# Sequence edits to a minibinder against 5-formyltetrahydrofolate cyclo-ligase

The target was 5-formyltetrahydrofolate cyclo-ligase from Cyclobacteriaceae.

Target sequence: MTKEEIRILFKEKRKQLKEEEIESLSTQIRQRVRDFLNDRKQLCHIHLFLPILKLKEVNIFPLIDELLLGGYELYTSILDTKSGVLETVCLTDIQDLDHDSWGIPIPRQKQVVSTDPIQLVLIPLLACDKNGNRIGYGKGYYDGFLSTLQSDVLKVGLNFFNPIDQIESEWHDILLDVCITPSEVFLF

Starting binder: GYDFDGADYAAVYIYDRKKGKLYQEVFDLEDKKEREGFKEFLEFFKDNLDKEEFKDLSVFIQLR

Predicted starting complex, target first:
């Protein structure tokens, strides 16, 4: 299967998940992420995504509040409407977060920061393989971001589905170090 | 220009602090009409977000 065929297949598999299943699977993934980080407490500068719930992404919103209370330094990427460029922003000060009626944390202000402190990135996936190759939502969007980071940054994919046998890779593709699914933590 | 080459989706989060309400809109950037709508949205907020009538809004955008 080509990368595009794999992308289409896993977009369809994700669409078939019901909301109850998404929450159950997300709860299992969040627990595995907590355990993974607890075993590696030196990794306290973490870049993460704000889940796009309409795309049925892994729901890590509850994890954001837990990590902030646990003393982690959190970062995310936001497209800035004035400059038109992708900025790295800090979510570290819980006093600067608002929460909507559903408990979703919302930055009150954007604090643009350097990526230099980032030690680990949580990456949303459609698919990955046994070698750490990944298929995401965009055609190389995360590769661009990851290429700007320190080479020793831990790249951790989150996915509802376990790794497949093989994805066709190009030598310049940036590999995952870890994939976390509801059933297992895969180290590559 | 805008820095969303290679992205399939843009999620726009608008938080209204007066109402305590979060709005989310997702644009499919592979759809030509939605991509143009997103560009128009960006141009609108580029020029207007600092105005008094929007002071209680926070807008942030995630790409995929």
């Amino acid at each position: 299967m080509t990368k595009e065929e794999i992308r289409i297949l896993f977009k369809e598999k994700r669409k078939q998940l019901k909301e109850e299943e998404i929450e159950s699977l997300s709860t299992q993934i969040r627990q595995r992420v907590r355990d993974f980080l607890n075993d590696r407490k030196q990794l306290c500068h973490i870049h993460l995504f704000l889940p796009i719930l309409k795309l049925k992404e892994v729901n890590i919103f509850p994890l954001i509040d837990e990590l902030l209370l646990g003393g982690y330094e959190l970062y995310t990427s936001i497209l800035d409407t004035k400059s038109g460029v992708l900025e790295t922003v800090c979510l570290t000060d819980i006093q600067d977060l608002d929460h909507d009626s559903w408990g979703i944390p919302i930055p009150r202000q954007k604090q643009v920061v350097s990526t230099d402190p980032i030690q680990l990135v949580l990456i949303p996936l459609l698919a990955c393989d046994k070698n750490g190759n990944r298929i995401g939502y965009g055609k190389g969007y995360y590769d661009g971001f990851l290429s700007t980071l320190q080479s020793d940054v831990l790249k951790v994919g989150l996915n509802f589905f376990n790794p497949i046998d093989q994805i066709e890779s190009e030598w310049h593709d940036i590999l995952l170090d870890v994939c976390i699914t509801p059933s297992e933590v895969f180290l590559f | 220009g805008y820095d969303f080459d290679g992205a399939d989706y843009a999620a726009v989060y608008i938080y209204d602090r007066k109402k305590g309400k979060l709005y989310q809109e997702v644009f499919d950037l592979e759809d030509k009409k939605e991509r143009e709508g997103f560009k128009e949205f960006l141009e609108f907020f580029k020029d207007n977000l600092d105005k008094e009538e929007f002071k209680d809004l926070s807008v942030f955008i995630q790409l995929r």

All structures and binding effects are computed estimates that await testing in the laboratory.

## 1. Y9G

Binder Tyr9, in strand 1, lay against target Leu55 and Tyr137. After Y9G, the binder was predicted to bind more loosely than the starting design, which remained the working design. Gly9 made no lasting target contact. The lost packing probably mattered, and glycine may also have loosened the strand.

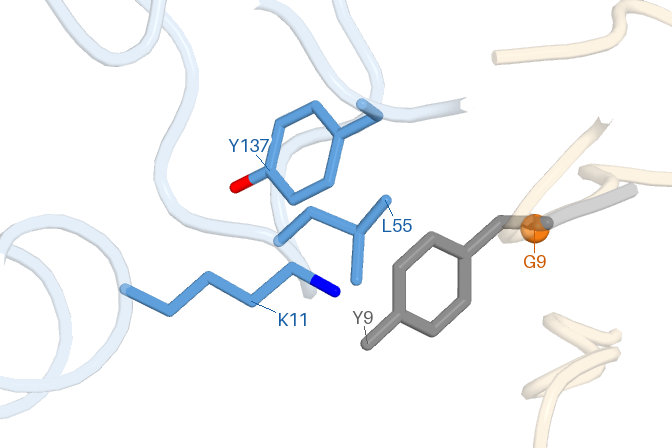
Y9G, with the old side chain in gray, the new residue in orange and target Lys11, Leu55 and Tyr137 in blue. Throughout, dashed lines are the polar contacts of just the one model drawn; the discussion ignores those that don't recur across predictions.

## 2. Y9D, Y15M, G20R

In binder strand 1, Tyr9 touched target Leu55 and Tyr137, and Tyr15 touched target Asp98, Asp100 and Ile106. Gly20, in strand 2, had no stable partner. For this variant, expected binding was on par with the working design's, and the edits were dropped. Asp9 kept only target Leu55, Met15 met target Leu97 and Ile106, and Arg20 hydrogen-bonded to the target backbone at Asp96 and Asp98. Gains and losses may have cancelled.

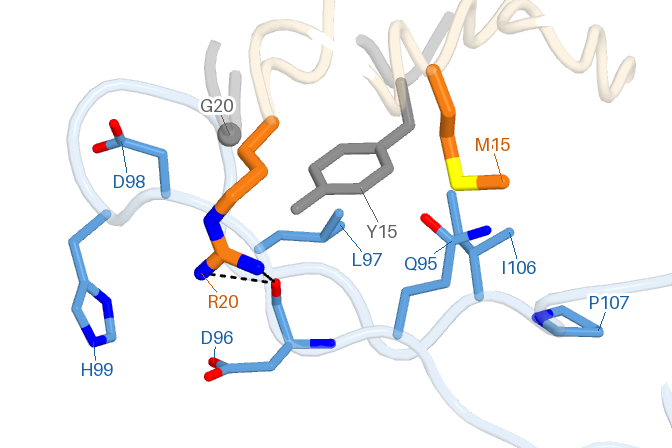
Y15M and G20R near target Asp96, Leu97, Asp98 and Ile106.

## 3. I61W

Binder Ile61, in strand 3, rested against target Leu79 and shared a backbone hydrogen bond with it. In the I61W variant, the binder's modelled hold on the target was unchanged, so isoleucine stayed. Trp61 preserved both interactions and reached target Thr81, but the larger side chain apparently added little.

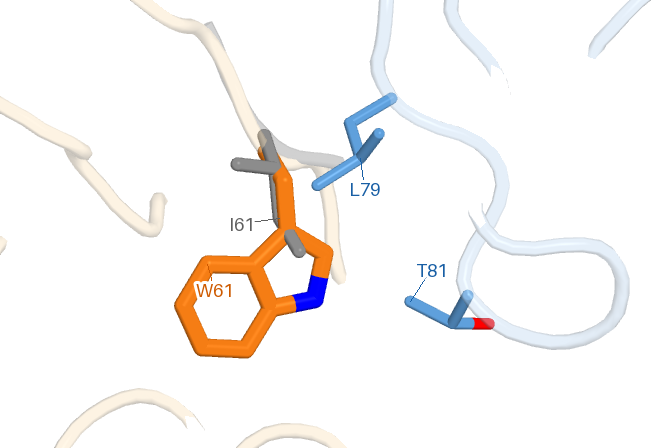
I61W beside target Leu79 and Thr81.

## 4. F60M

Binder Phe60, in strand 3, occupied a hydrophobic patch formed by target Leu50, Ile78, Ile106 and Pro107. F60M was predicted to enhance binding and entered the working design. Met60 retained the first three contacts and touched target Ile104 in place of Pro107. A flexible nonpolar chain may have fitted this patch better than a rigid ring.

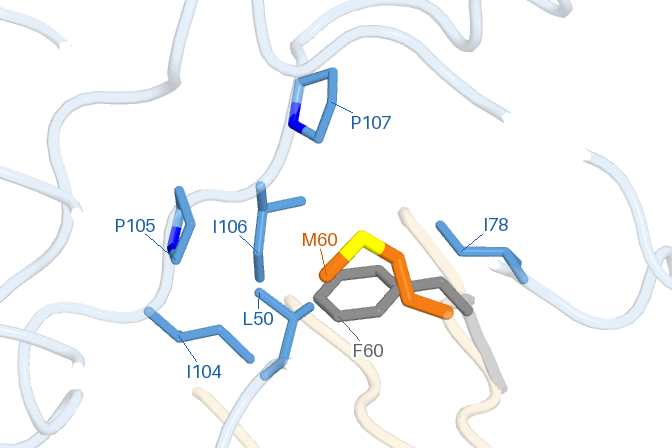
F60M among target Leu50, Ile78, Ile104, Ile106 and Pro107.

## 5. F45Y, M60F, Q62D

Binder Phe45, in helix 1, touched target Thr81, and Met60 filled the hydrophobic patch. Gln62, in strand 3, hydrogen-bonded to target Thr76 and the backbone of Leu50 and Ser77. After these edits, the binder was predicted to bind far more loosely, and none was kept.

Tyr45 lost its contact, Phe60 missed target Leu50, and Asp62 formed none of glutamine's hydrogen bonds. Aspartate is shorter and its charged side chain cannot donate such bonds, which probably compounded the cost of undoing F60M.

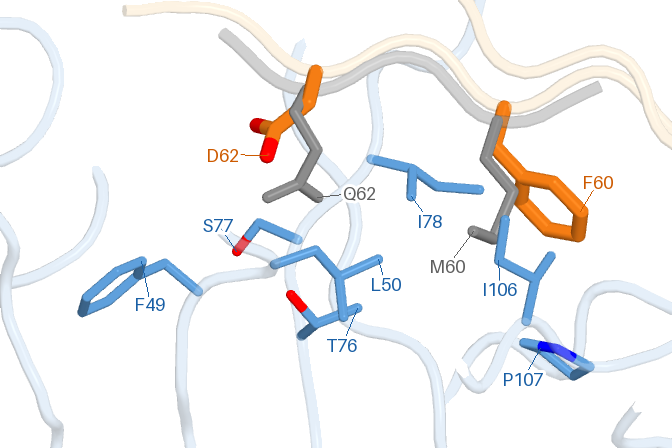
M60F and Q62D with target Leu50, Thr76, Ser77, Ile78 and Ile106.

## 6. M60Q

Binder Met60 contacted target Leu50, Ile78, Ile104 and Ile106. For the M60Q variant, expected binding was weaker than the working design's, so methionine stayed. Gln60 only grazed the patch. Because the two side chains are similar in length and flexibility, the comparison suggested that the site needed nonpolar character.

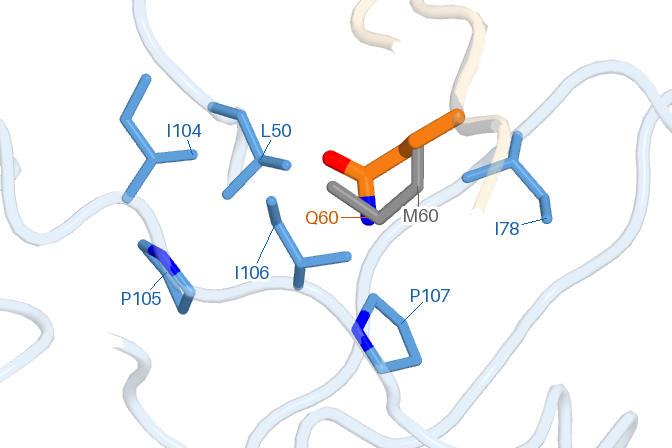
M60Q among target Leu50, Ile78, Ile104 and Ile106.

## 7. Y13F, G20L, L22Y

Binder Tyr13, in strand 1, hydrogen-bonded to the target backbone at Pro51 and touched target Ile104. In strand 2, Gly20 skimmed target Asp98, and Leu22 lay against target Ser101, Trp102 and Ile104. In this variant, the binder's computed hold was unchanged, and the edits were set aside.

Phe13 traded the hydrogen bond for packing against target Leu50, Pro51 and Ile106. Tyr22 met target Leu97 and Ile104, while Leu20 found no partner. These exchanges appeared to balance.

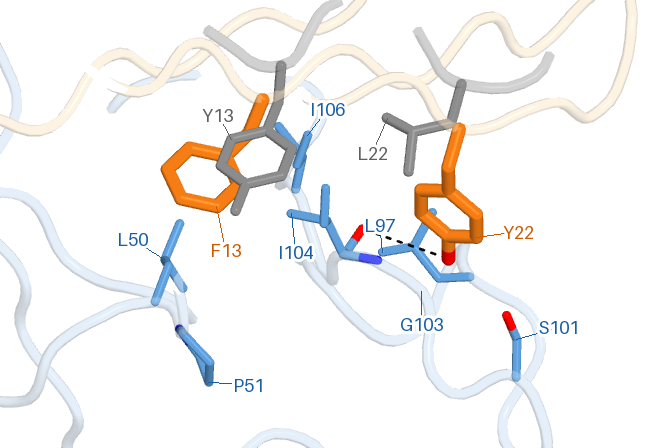
Y13F and L22Y near target Leu50, Pro51, Leu97, Ile104 and Ile106.

## 8. D8A, Y13F, R17G

Binder Asp8, in strand 1, formed a salt bridge with target Lys11, touched target Tyr137 and hydrogen-bonded to target Gly138. Tyr13 bonded to target Pro51, and loop residue Arg17 touched target Gln95. After these edits, the binder was predicted to bind more tightly, and all three were carried forward.

Ala8 kept only target Tyr137, Phe13 settled against target Leu50, and Gly17 had no partner, while binder Gln24 gained a hydrogen bond to target Lys54. Burying fewer polar groups may have helped, but the contacts did not clearly explain the gain, and no single edit could be credited.

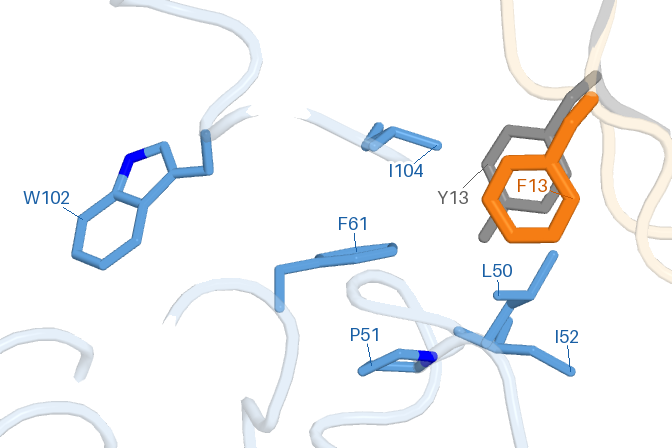
Y13F near target Leu50, Pro51, Trp102 and Ile104.

## 9. Y2F, K46R

Binder Tyr2, in the N-terminal loop, rested on target Gly84, and Lys46, in helix 1, brushed target Thr81 and Lys82. For this variant, expected binding was stronger than the working design's, and both edits were adopted. Phe2 added a contact with target Thr81, which Arg46 scarcely reached. The extra ring packing was a plausible cause, although neither edit was tried alone.

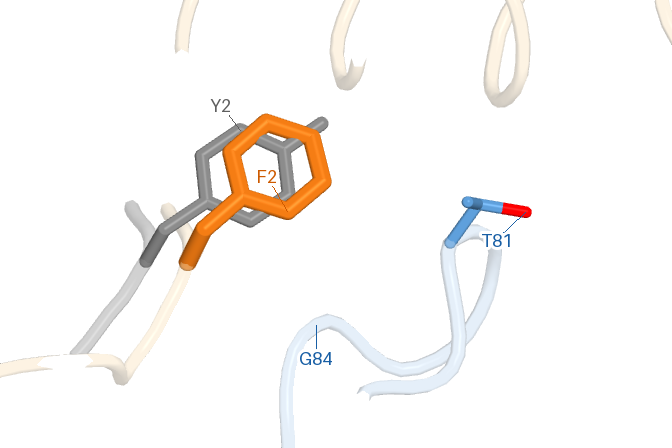
Y2F beside target Thr81 and Gly84.

## 10. G1Q, A11E, R64K

Binder Gly1 grazed target Ser83 and Gly84, and Ala11, in strand 1, touched target Ile52. Arg64, ending strand 3, formed a salt bridge with target Glu57, bonded to the backbone of target Leu50 and lay against target Ile52, Pro124 and Tyr137. In this variant, the binder's modelled hold was weaker, and the edits were discarded.

Lys64 kept both polar interactions but lost target Pro124 and Tyr137. Glu11 placed a charge against nonpolar target Ile52, and Gln1 changed little. Either the lost packing or the added charge could have been responsible.

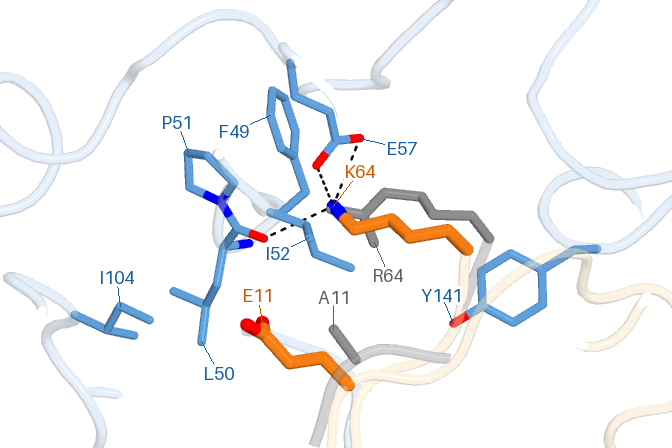
R64K and A11E with target Leu50, Ile52 and Glu57.

## 11. D3E, Q24L, Q62D

Binder loop residue Asp3 shared a backbone hydrogen bond with target Gly84. Gln24, in strand 2, engaged target Lys54 and Trp102, and Gln62 bonded to target Leu50, Thr76 and Ser77. The edits were predicted to reduce binding and were not kept. Glu3 preserved the backbone bond, Leu24 retained only target Trp102, and Asp62 again lost its hydrogen bonds. The losses at positions 24 and 62 seemed the likeliest causes.

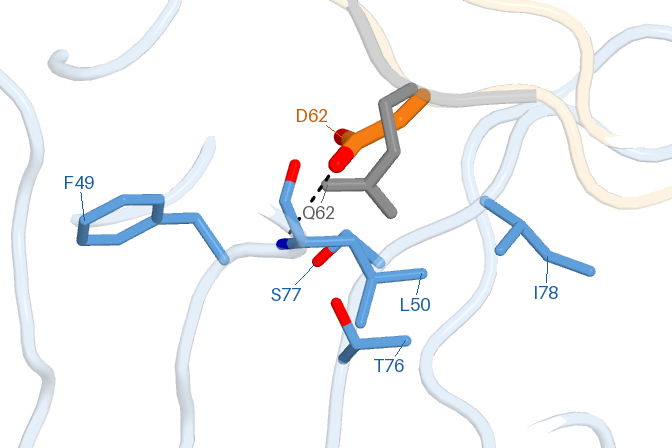
Q62D near target Leu50, Thr76 and Ser77.

## 12. A8D, Q62E, R64S

Binder Ala8 touched target Tyr137, while Gln62 and Arg64 both bonded to the backbone of target Leu50 and engaged the residues around it. After these edits, the binder was predicted to bind more loosely, and the working design stood.

Asp8 regained the salt bridge with target Lys11, but Glu62 lost target Thr76 and Ser77, and Ser64 made only a hydrogen bond to target Glu57. The restored charge pair apparently could not offset the losses in strand 3.

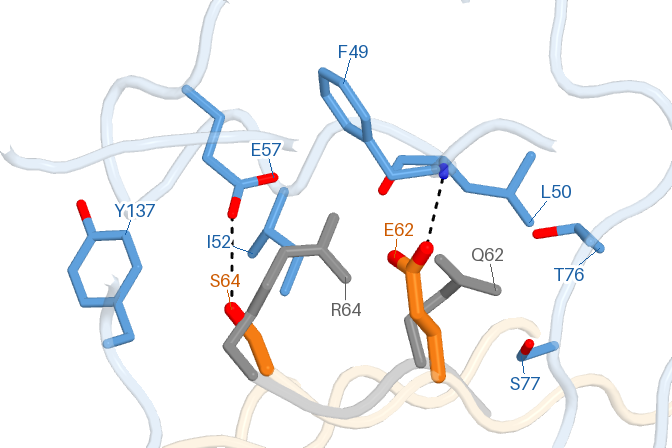
R64S and Q62E with target Leu50, Glu57, Thr76, Ser77 and Tyr137.

## 13. F38D, R46H

In binder helix 1, Phe38 leaned on target Leu79 and Arg46 lightly touched target Thr81. For this variant, expected binding was far weaker than the working design's, and both edits were dropped. His46 made fuller contact with target Thr81, but Asp38 lost target Leu79. Replacing a large hydrophobic ring with a charge may have disturbed both the interface and the packing of the binder's own helix.

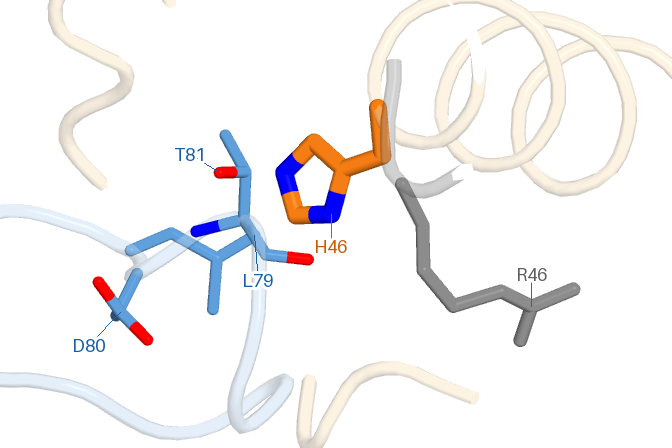
R46H near target Leu79, Asp80 and Thr81.

## 14. F13H, Q24E

Binder Phe13 lay against target Leu50, Trp102 and Ile104, and Gln24 engaged target Lys54 and Trp102. In this variant, the binder's computed hold was weaker, and neither edit was retained. His13 kept only target Ile104, and Glu24 scarcely reached target Lys54 despite their opposite charges. The more polar replacements probably suited this largely hydrophobic surface less well.

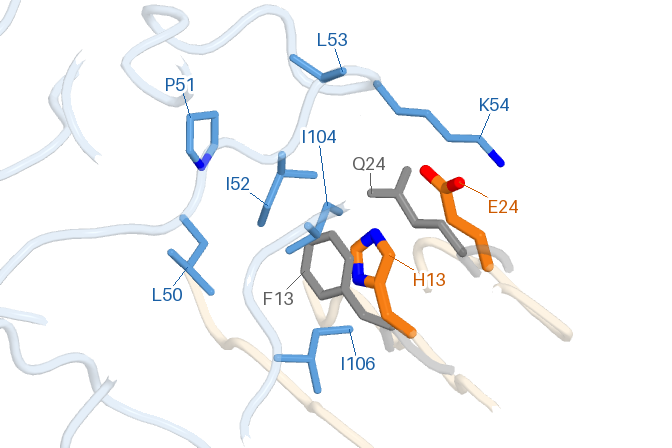
F13H and Q24E near target Leu50, Lys54 and Ile104.

## 15. A7Q, V59A, Q62F

Binder loop residue Ala7 brushed target Gly138, Val59 in strand 3 had no stable partner, and Gln62 bonded to target Leu50, Thr76 and Ser77. The edits were predicted to reduce binding greatly and were discarded. Phe62 lay against target Leu50, Ser77 and Ile78 without hydrogen bonding, while Gln7 and Ala59 made little or no contact. The ring probably covered polar target groups while leaving them unpaired.

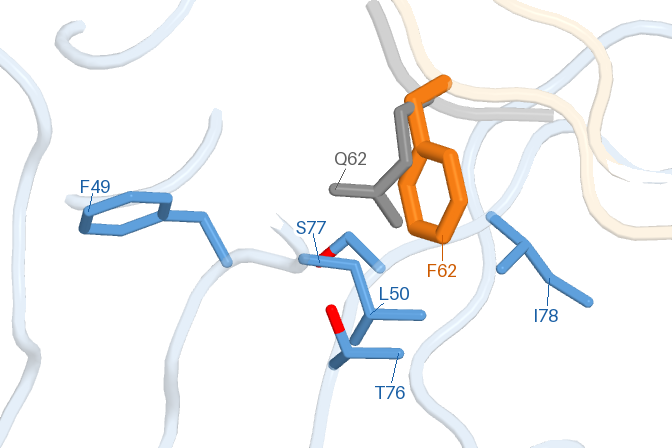
Q62F among target Leu50, Thr76, Ser77 and Ile78.

## 16. V59L

Binder Val59 made no lasting contact with the target. After V59L, the binder was predicted to bind much as before, so valine stayed. Leu59 only skimmed target Thr81, consistent with a peripheral position that tolerated a conservative change.

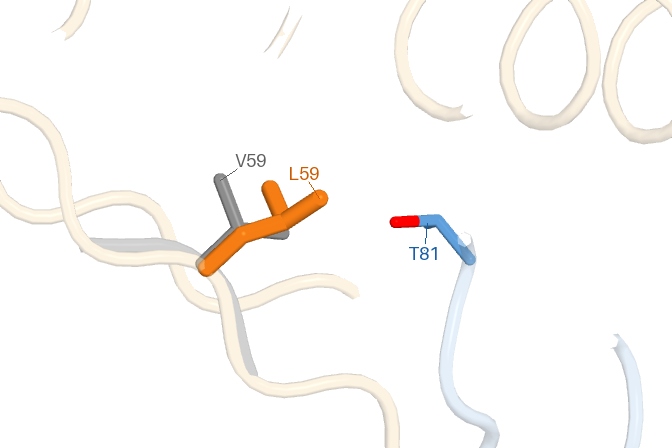
V59L beside target Thr81.

## 17. Y9S, Q62L

Binder Tyr9 touched target Leu55 and Tyr137, and Gln62 bonded to target Leu50, Thr76 and Ser77. For this variant, expected binding was weaker than the working design's, and the edits were dropped. Ser9 barely reached target Leu55, and Leu62 touched target Leu50 and Ile52 without hydrogen bonds. Both losses echoed earlier variants, and both may have contributed.

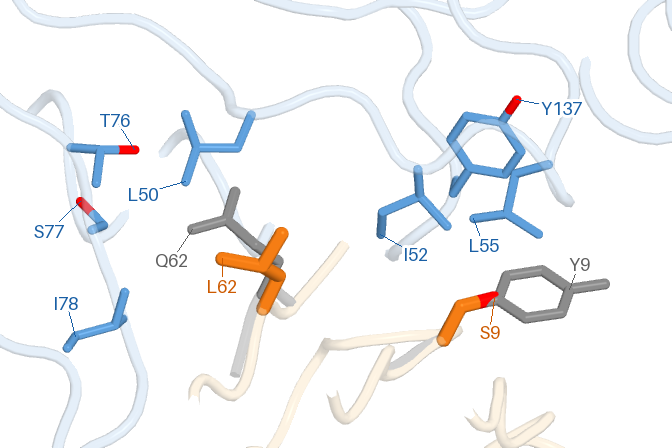
Q62L and Y9S with target Leu50, Ile52, Leu55, Thr76, Ser77 and Tyr137.

## 18. D3Y, V59Y

Binder Asp3 bonded through its backbone to target Gly84, and Val59 had no steady partner. In this variant, the binder's modelled hold was weaker, and the working design was retained.

Tyr3 kept the bond and added target Val85, while Tyr59 hydrogen-bonded to target Thr81 and Lys110. These gains did not explain the outcome. Shifts elsewhere may have outweighed them, as binder Phe4 lost target Leu79 and binder Phe13 moved off target Trp102 and Ile104.

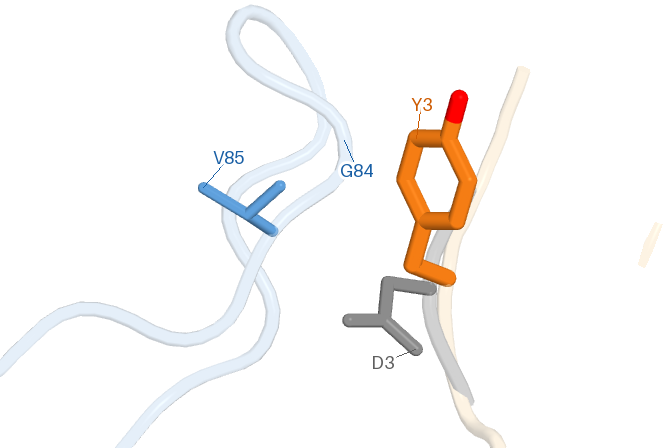
D3Y beside target Gly84 and Val85.

## Final design

The best design was variant 9, which carried Y2F, D8A, Y13F, R17G, K46R and F60M. It was predicted to bind far better than the starting design, with a confidently modelled interface.

Final binder: GFDFDGAAYAAVFIYDGKKGKLYQEVFDLEDKKEREGFKEFLEFFRDNLDKEEFKDLSVMIQLR

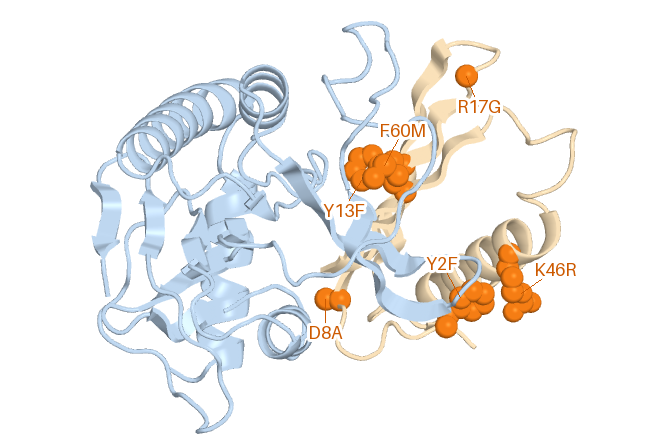
The final complex, with the target in pale blue, the binder in pale orange and the side chains that differ from the start as orange spheres.

## What the target favored

The predictions favored a binder anchored by strand 3. At position 60, flexible, nonpolar methionine outperformed both phenylalanine and glutamine in single edits. Position 61 paired with the backbone of target Leu79 as either isoleucine or tryptophan. Gln62 supplied hydrogen bonds to target Leu50, Thr76 and Ser77, and Arg64 combined broad packing with a salt bridge to target Glu57. Every variant that replaced Gln62 or Arg64 had weaker predicted binding, although each included other edits.

Around this strand, the predictions favored aromatic binder residues: Tyr9 against target Leu55 and, on evidence from combined edits, Phe2 against target Thr81 and Gly84, Phe13 against target Leu50, Trp102 and Ile104, and Phe38 against target Leu79. Alanine sufficed at binder positions 8 and 11.

The results argued against glycine at position 9 and a polar side chain at 60. Less directly, they disfavored acidic residues at 11 and 38, histidine at 13, and acidic or purely hydrophobic residues at 62. Added bulk at positions 3, 20, 59 and 61 brought no predicted gain, even where it made new contacts.